# Mutating a nanobody against a Flavobacteriaceae response regulator

The target is a response regulator from Flavobacteriaceae.

Target sequence: MGKIAIIDDNLFFRKITFHLLKKTGVTEDNILMFENGKEAFEYIIKNIKNKNLLPELILLDLNMPIVTGWKFLSLFRIVNEKHNYNPQIYILTSSVDHKDISRAKSIHEVNGYLIKPIKTNDLNDLLKKSELKINVPE

Starting nanobody, numbered sequentially rather than by an antibody scheme: QVQLVESGGGLVRPGGSLRLSCAASGSIFKPDSMGWYRQAPGKQRELVARIYDIFVTEYADSVKGRFTISRDNAKNAVYLQMNSLKPEDTAVYYCNAGVDDDTILEYWGQGTQVTVSS

The two are predicted to dock like this:
Amino acid sequence: MGKIAIIDDNLFFRKITFHLLKKTGVTEDNILMFENGKEAFEYIIKNIKNKNLLPELILLDLNMPIVTGWKFLSLFRIVNEKHNYNPQIYILTSSVDHKDISRAKSIHEVNGYLIKPIKTNDLNDLLKKSELKINVPE
Amino acid sequence: QVQLVESGGGLVRPGGSLRLSCAASGSIFKPDSMGWYRQAPGKQRELVARIYDIFVTEYADSVKGRFTISRDNAKNAVYLQMNSLKPEDTAVYYCNAGVDDDTILEYWGQGTQVTVSS
């Protein structure tokens, strides 16, 4: 059973994403929510030796205080190398800046770039690609 | 080029303390992670502790509660406070820094000896 992380400093979008994940059939116990990149990174490092606690899918906002989405990705590449931990990472952000989109495409660890607000169909497609097996709603 | 210079090693009795220091010398250098590895004779090099530039830490199980890692981002320096030292902590301790620059680049110090003996 895989966990899904939402990393977003905006409470409103965090709650919307959480709700949409539940509509796709993901149970609450498998959804992790973080207000910034530092909280998420601390969680991952704390639990790095217990795969059951680690997210298999990360929905990552770019524009966050303390630790940005870009800084999270940079630190994450070090974790990937040192711990062989390679989840699916999708950027989920309000940014339509072509520079951000191009930068995301150049990062091997990023599996996609989604513009907020996300819709249930987009999440269903994403969950299918990440191979997280859940009860799919109609 | 970047050079990492360790200091603070030495001989200490069991139960004693040492503080290791490591600083980068040379040009502008902003490592994403810094840390300490150790290698005892005949053994593989192993992670002791790592600290990221956002101050998140990780420790080997064998040193948790006894060792504390810290860093000074302005000085590109990392420190290891080693308390309650045991003979099993005897090793060469190496400073390490990691940089995300399209690939992960690693830099290593020359090592400093720590010997814990009666």

All structures and binding effects here were computed, not measured, and may be mistaken.

## 1. S33G/R50K/D100E

The predicted grip of the S33G/R50K/D100E variant on the target loosened sharply. In the binder's CDR1, glycine gave up the contact S33 had with target I78. In CDR2, R50 had rested against target K82, whereas lysine only grazed K82 and I78. In CDR3, E100 kept the aspartate's hydrogen bond to target S74 and salt bridge to R77, and also reached I78. Binder Y52 lost touch with I78. No single mutation could be blamed, and the starting design remained the baseline.

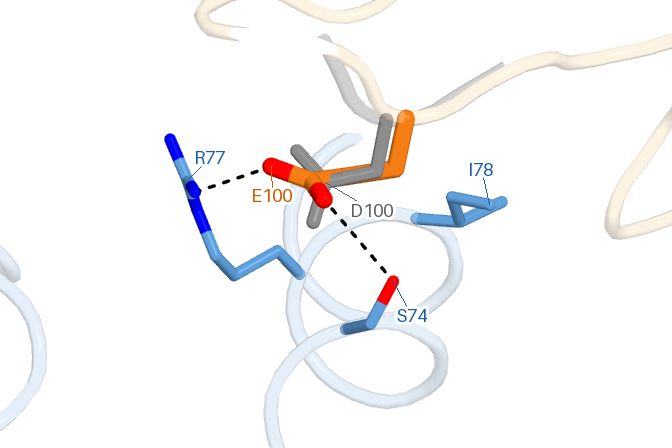
D100E beside target S74, R77 and I78, with the old side chain in gray, the new one in orange and target residues in blue. Each close-up shows one of several predicted models, with close polar atoms joined by dashes; only those that persist from model to model count as bonds in the text.

## 2. Y52I

In the Y52I variant, predicted recognition of the target was far poorer than in the baseline. The CDR2 tyrosine had lain against a hydrophobic patch formed by target F41, I45, L75 and I78. With isoleucine, the complex could not be modelled reliably. A shorter, branched side chain probably could not cover the patch as the flat ring did, so Y52 stayed.

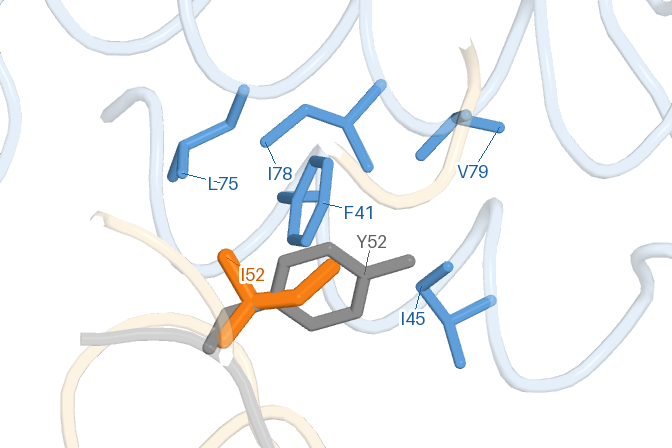
Y52I laid onto the baseline pose, near target F41, I45, L75, I78 and V79.

## 3. D102E

It seemed that D102E was inconsequential for predicted binding. This CDR3 residue hydrogen-bonded to target R77 through its own backbone, which glutamate did equally well. That would explain why a longer side chain made little difference. The mutation was not kept.

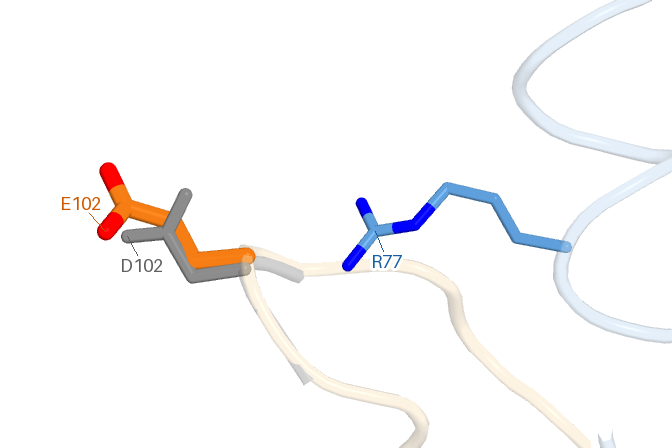
D102E next to target R77.

## 4. Y52M/D102N/I104L

With Y52M/D102N/I104L in place, the target was predicted to be engaged worse than by the baseline. Methionine kept target F41 and L75 and reached V79, but let go of I45 and I78. N102 lost the backbone bond to target R77, while L104, also in CDR3, met target R77, I78 and E81 just as isoleucine had. Binder I54 slipped off target K38 and F41, and binder R50 moved away from K82. Losing the ring was a plausible cause, though this candidate did not isolate it. None of the three was retained.

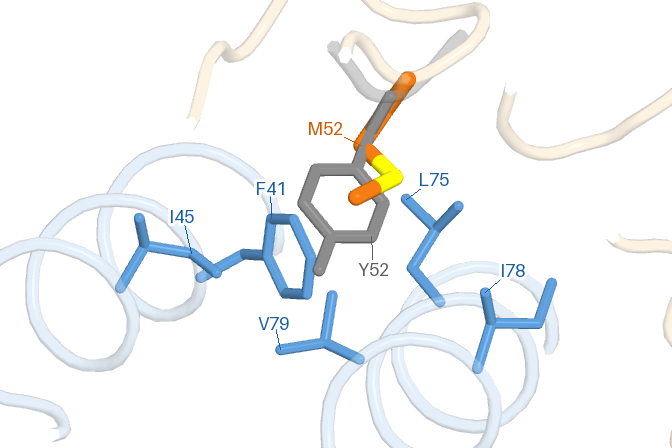
Y52M among target F41, I45, L75, I78 and V79.

## 5. D32T/S33F/R50W

The modelled grip of the D32T/S33F/R50W variant loosened. In CDR1, threonine preserved the contact with target I78 but could not form D32's salt bridge to K71. The bulky F33 and W50 found no new partners, touching target I78 and K82 respectively, as their predecessors had. In the binder's CDR3, D100 fitted less closely against target S74, and I104 left R77. The added aromatic surface apparently bought nothing, and the baseline stood.

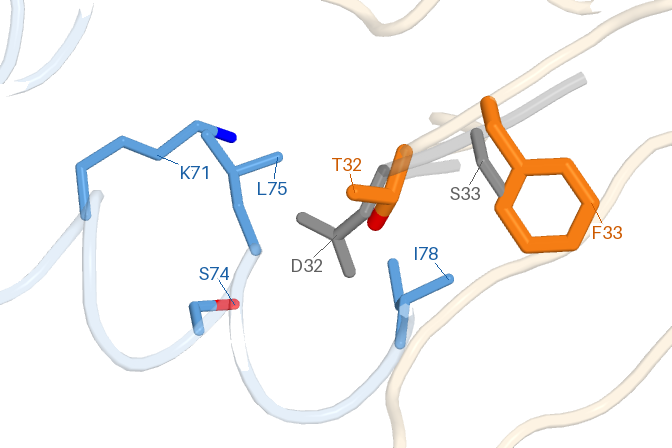
D32T and S33F with target K71, S74, L75 and I78.

## 6. D100N

In the D100N variant, predicted recognition improved over the baseline. Asparagine surrendered the salt bridge to target R77 but hydrogen-bonded to it instead. It also kept the bond to target S74 and added one to that residue's backbone, while binder Y52 lost contact with target L75.

An amide can donate hydrogen bonds as well as accept them, and it costs less to strip of water than a carboxylate. Either property may have outweighed the lost charge pairing. D100N joined the baseline.

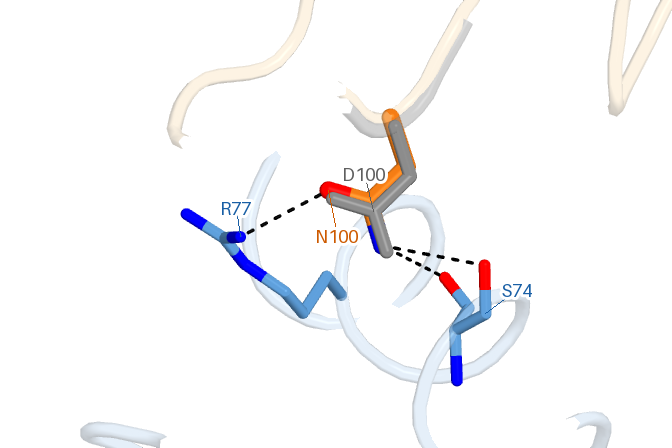
D100N alongside target S74 and R77.

## 7. G98I

G98I appeared favorable to binding in the prediction. This CDR3 glycine had made no lasting contact, whereas isoleucine settled against target I78. Binder D32 came off I78 and binder I104 came off target E81, but burying one aliphatic side chain against another probably more than compensated. G98I was carried forward with D100N.

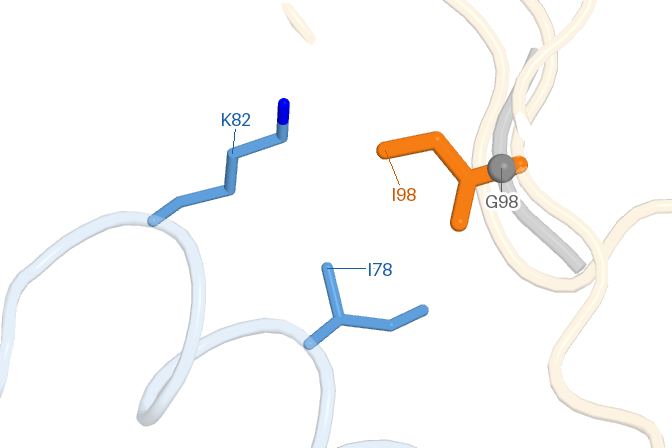
G98I near target I78 and K82.

## 8. V56I

With V56I in place, modelled engagement of the target was worse than the baseline's. The CDR2 valine had nestled among target K38, F41, E42 and I45, on one helix. Isoleucine, though larger, held only F41 and E42. The space was probably already filled, so that an extra carbon pushed the residue out of register. Valine stayed.

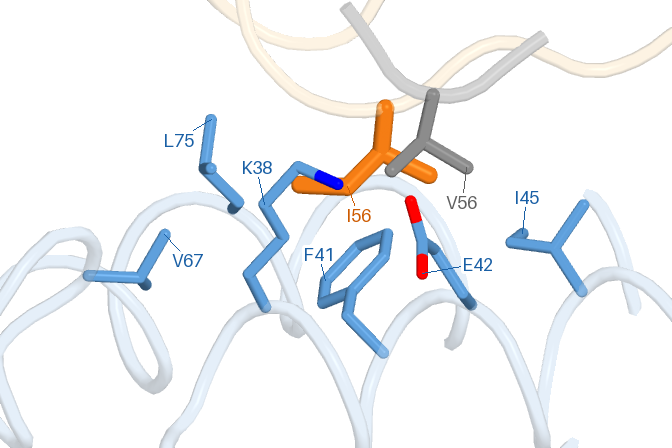
V56I with target K38, F41, E42, I45, V67 and L75.

## 9. S33K/Y52L/N100H

The grip of the S33K/Y52L/N100H variant was predicted to loosen severely. No trustworthy complex emerged, so the new contacts were unknown. The mutations put a long cation where S33 had skimmed target I78, removed the ring from target F41, I45 and I78, and replaced the amide bonded to target S74 and R77. Given Y52I, the leucine was a suspect, but the effects could not be separated. All three were dropped.

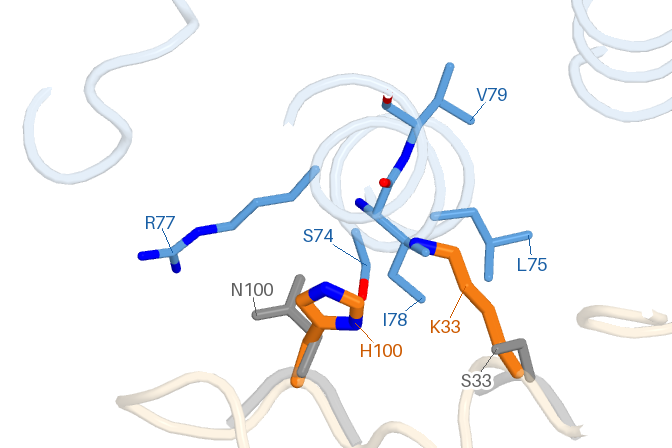
N100H and S33K laid onto the baseline pose, near target S74, L75, R77, I78 and V79.

## 10. Y52S

In the Y52S variant, computed recognition fell far below the baseline's. Serine offered a hydroxyl but almost none of the surface that tyrosine had laid across target F41, I45 and I78, and the binding arrangement again became uncertain. Together with Y52I, this suggested that neither a small polar group nor aliphatic bulk could stand in for the tyrosine, which was retained.

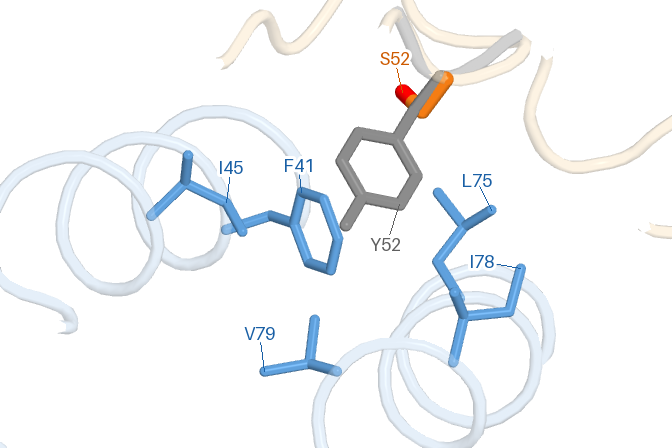
Y52S laid onto the baseline pose, facing target F41, I45, L75, I78 and V79.

## 11. R50L

It seemed that R50L, placed in the baseline, was strongly unfavorable to predicted binding. Arginine had held its positive charge near that of target K82, so removing it might have been expected to help. Leucine made no persistent contact, although binder Y37 gained a hydrogen bond to K82 and binder I104 regained target E81.

These contacts did not explain the drop. R50 may have supported neighboring binder residues, but that is conjecture. It stayed in the baseline.

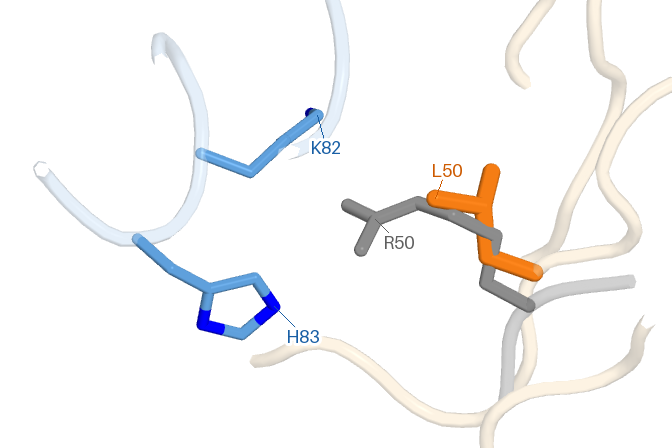
R50L near target K82 and H83.

## 12. D32F/R50K/Y52L

With D32F/R50K/Y52L in place, the target was predicted to be engaged far worse than by the baseline. The model could not place the binder with any certainty. Gone were the aspartate that had paired with target K71 and touched L75, the arginine beside target K82, and the ring on the hydrophobic patch. Positions 50 and 52 had each been sensitive alone, so little could be learned about F32. The candidate was set aside.

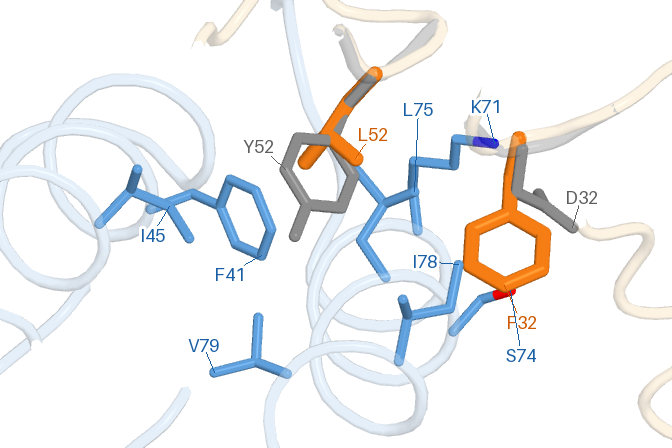
Y52L and D32F laid onto the baseline pose, with target F41, I45, K71, S74, L75, I78 and V79.

## 13. D102I

The predicted grip of the D102I variant neither tightened nor loosened appreciably. The backbone bond to target R77 survived the switch from an acid to a hydrocarbon, and binder D101 formed its own backbone bond to R77. As with D102E, the main chain seemed to be doing the work. D102 was left in place.

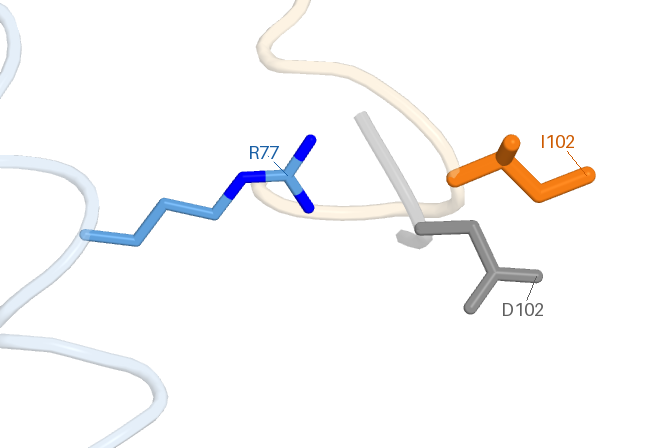
D102I beside target R77.

## 14. D32V

In the D32V variant, predicted recognition was about equal to the baseline's. Valine gave up the salt bridge to target K71 and the contact with L75, and leaned on I78 instead. Binder I104 traded target I78 for E81. The salt bridge was apparently dispensable, perhaps because binder D53 also paired with K71 or because the nonpolar contact made up for it. The baseline kept D32.

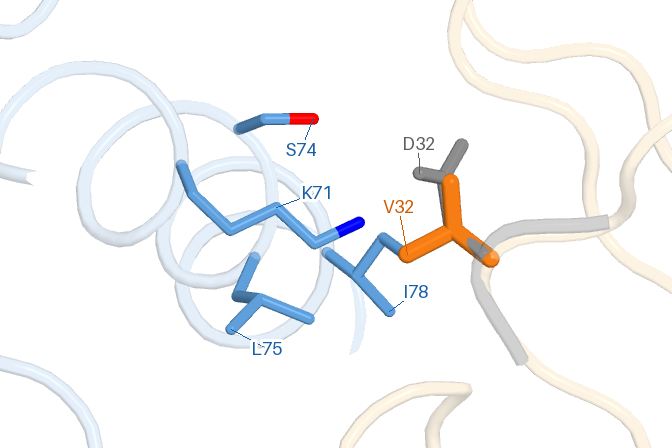
D32V with target K71, S74, L75 and I78.

## 15. Y52W/N100Y/E106Y

The prediction suggested that Y52W/N100Y/E106Y was highly unfavorable to binding. Tryptophan covered more of the patch, adding target L75 and V79 to F41, I45 and I78. Y100 kept a hydrogen bond to target R77 and reached I78, but lost the bonds to S74. In CDR3, Y106 merely brushed target E81 and K82, where glutamate had formed a salt bridge with K82.

Binder D32, I98 and I104 picked up contacts with target I78, K82 and E81, respectively. However, binder E58 lost its hydrogen bond to target H83, framework D61 its salt bridge to target K49, and D102 its backbone bond to target R77. The large rings may have shifted the binder enough to break these polar links. None was adopted.

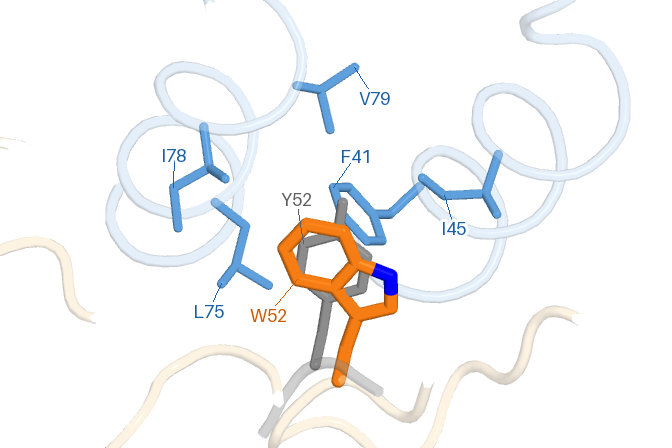
Y52W against target F41, I45, L75, I78 and V79.

## 16. D32S/S33F/D102E

With D32S/S33F/D102E in place, computed engagement was much worse than the baseline's, and no dependable structure was obtained. Serine removed the charge that had paired with target K71, and phenylalanine added bulk beside target I78. Since D102E alone had been neutral and position 32 had tolerated valine, crowding by F33 was a reasonable guess, though an earlier candidate carrying it had still docked. The baseline was unchanged.

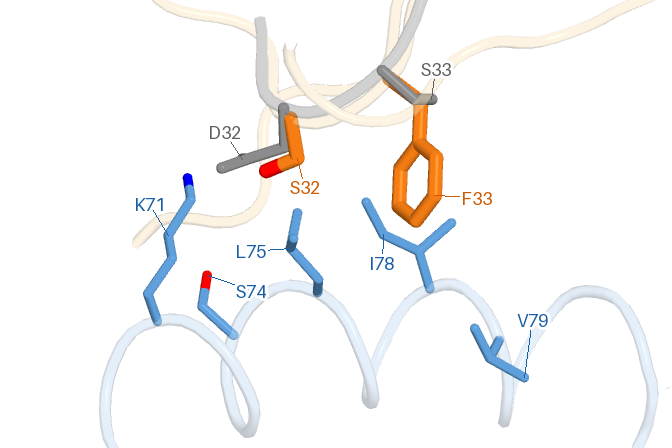
S33F and D32S laid onto the baseline pose, near target K71, S74, L75, I78 and V79.

## 17. I54L

The modelled grip of the I54L variant loosened. At this CDR2 position, leucine preserved the backbone hydrogen bond to target K38 and the contacts with K38, V67 and L75, but lost F41. Binder D53 drew closer to target K71 without making up the difference. The two isomers branch at different carbons, and isoleucine's shape probably suited the space beside F41 better. I54 stayed.

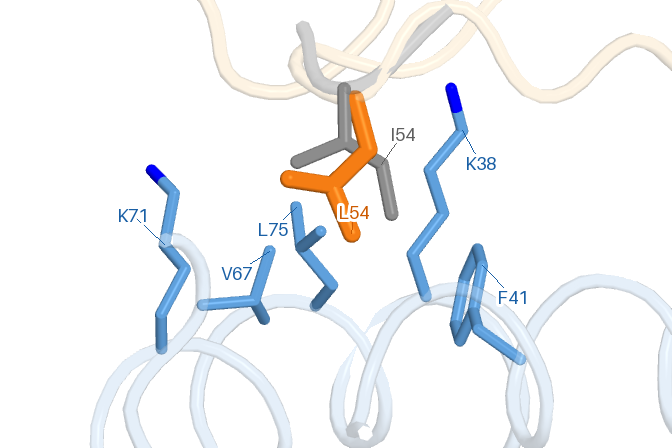
I54L among target K38, F41, V67, K71 and L75.

## 18. S33A/N100S/I104L

In the S33A/N100S/I104L variant, predicted recognition was improved over the baseline. Alanine only skimmed target I78, as serine had. S100 kept the hydrogen bond to the backbone of target S74 and sat against S74 and I78, giving up asparagine's other bonds to S74 and R77. L104 added target E81 to its contacts with R77 and I78, and binder D101 gained a backbone bond to R77.

The smaller serine may have let CDR3 settle closer, but credit belonged to the three mutations together. All were kept.

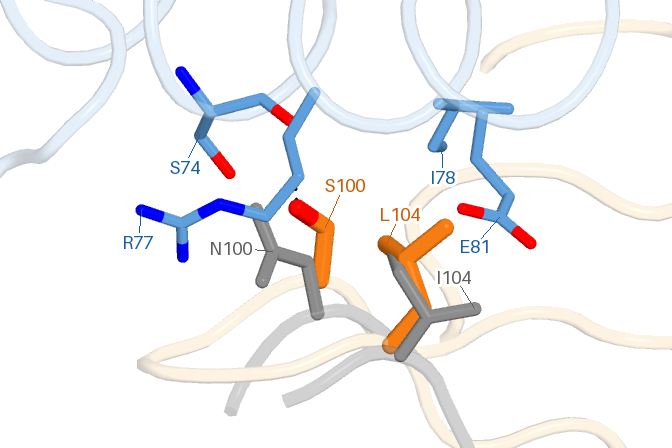
N100S and I104L with target S74, R77, I78 and E81.

## What the target wants from a binder

The last candidate was the best overall. It differed from the start by S33A/G98I/D100S/I104L and was predicted to bind far better, with a confidently modelled interface.

Final sequence: QVQLVESGGGLVRPGGSLRLSCAASGSIFKPDAMGWYRQAPGKQRELVARIYDIFVTEYADSVKGRFTISRDNAKNAVYLQMNSLKPEDTAVYYCNAIVSDDTLLEYWGQGTQVTVSS

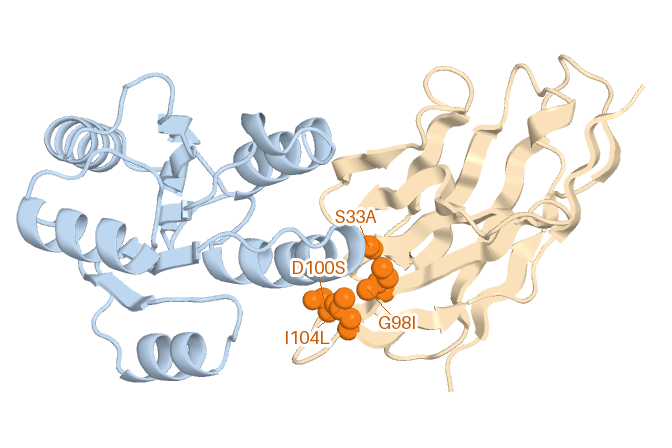
The final complex, with the target in pale blue, the binder in pale orange and the side chains that differ from the start as orange spheres.

The predictions favored a close fit to the target's helical face around F41, I45, L75 and I78. In the binder's CDR2, that meant tyrosine at 52, isoleucine at 54 and valine at 56, where even conservative swaps cost predicted binding. In CDR3, they favored isoleucine at 98 against target I78, an aliphatic residue at 104, and a small, neutral side chain at 100 that could hydrogen-bond to the backbone of target S74.

Around this core, the best design paired binder D32 and D53 with target K71, D61 with K49, E106 with K82, and E58 with H83. Of these binder residues, only D32 was mutated alone, and valine served about as well. Position 102, which bonded through its backbone, was also tolerant.

The predictions argued against replacing binder Y52, or removing R50 just because it sat near another positive charge. Large residues at binder positions 33, 100 and 106 also looked risky, although they were tried only in combination with other mutations.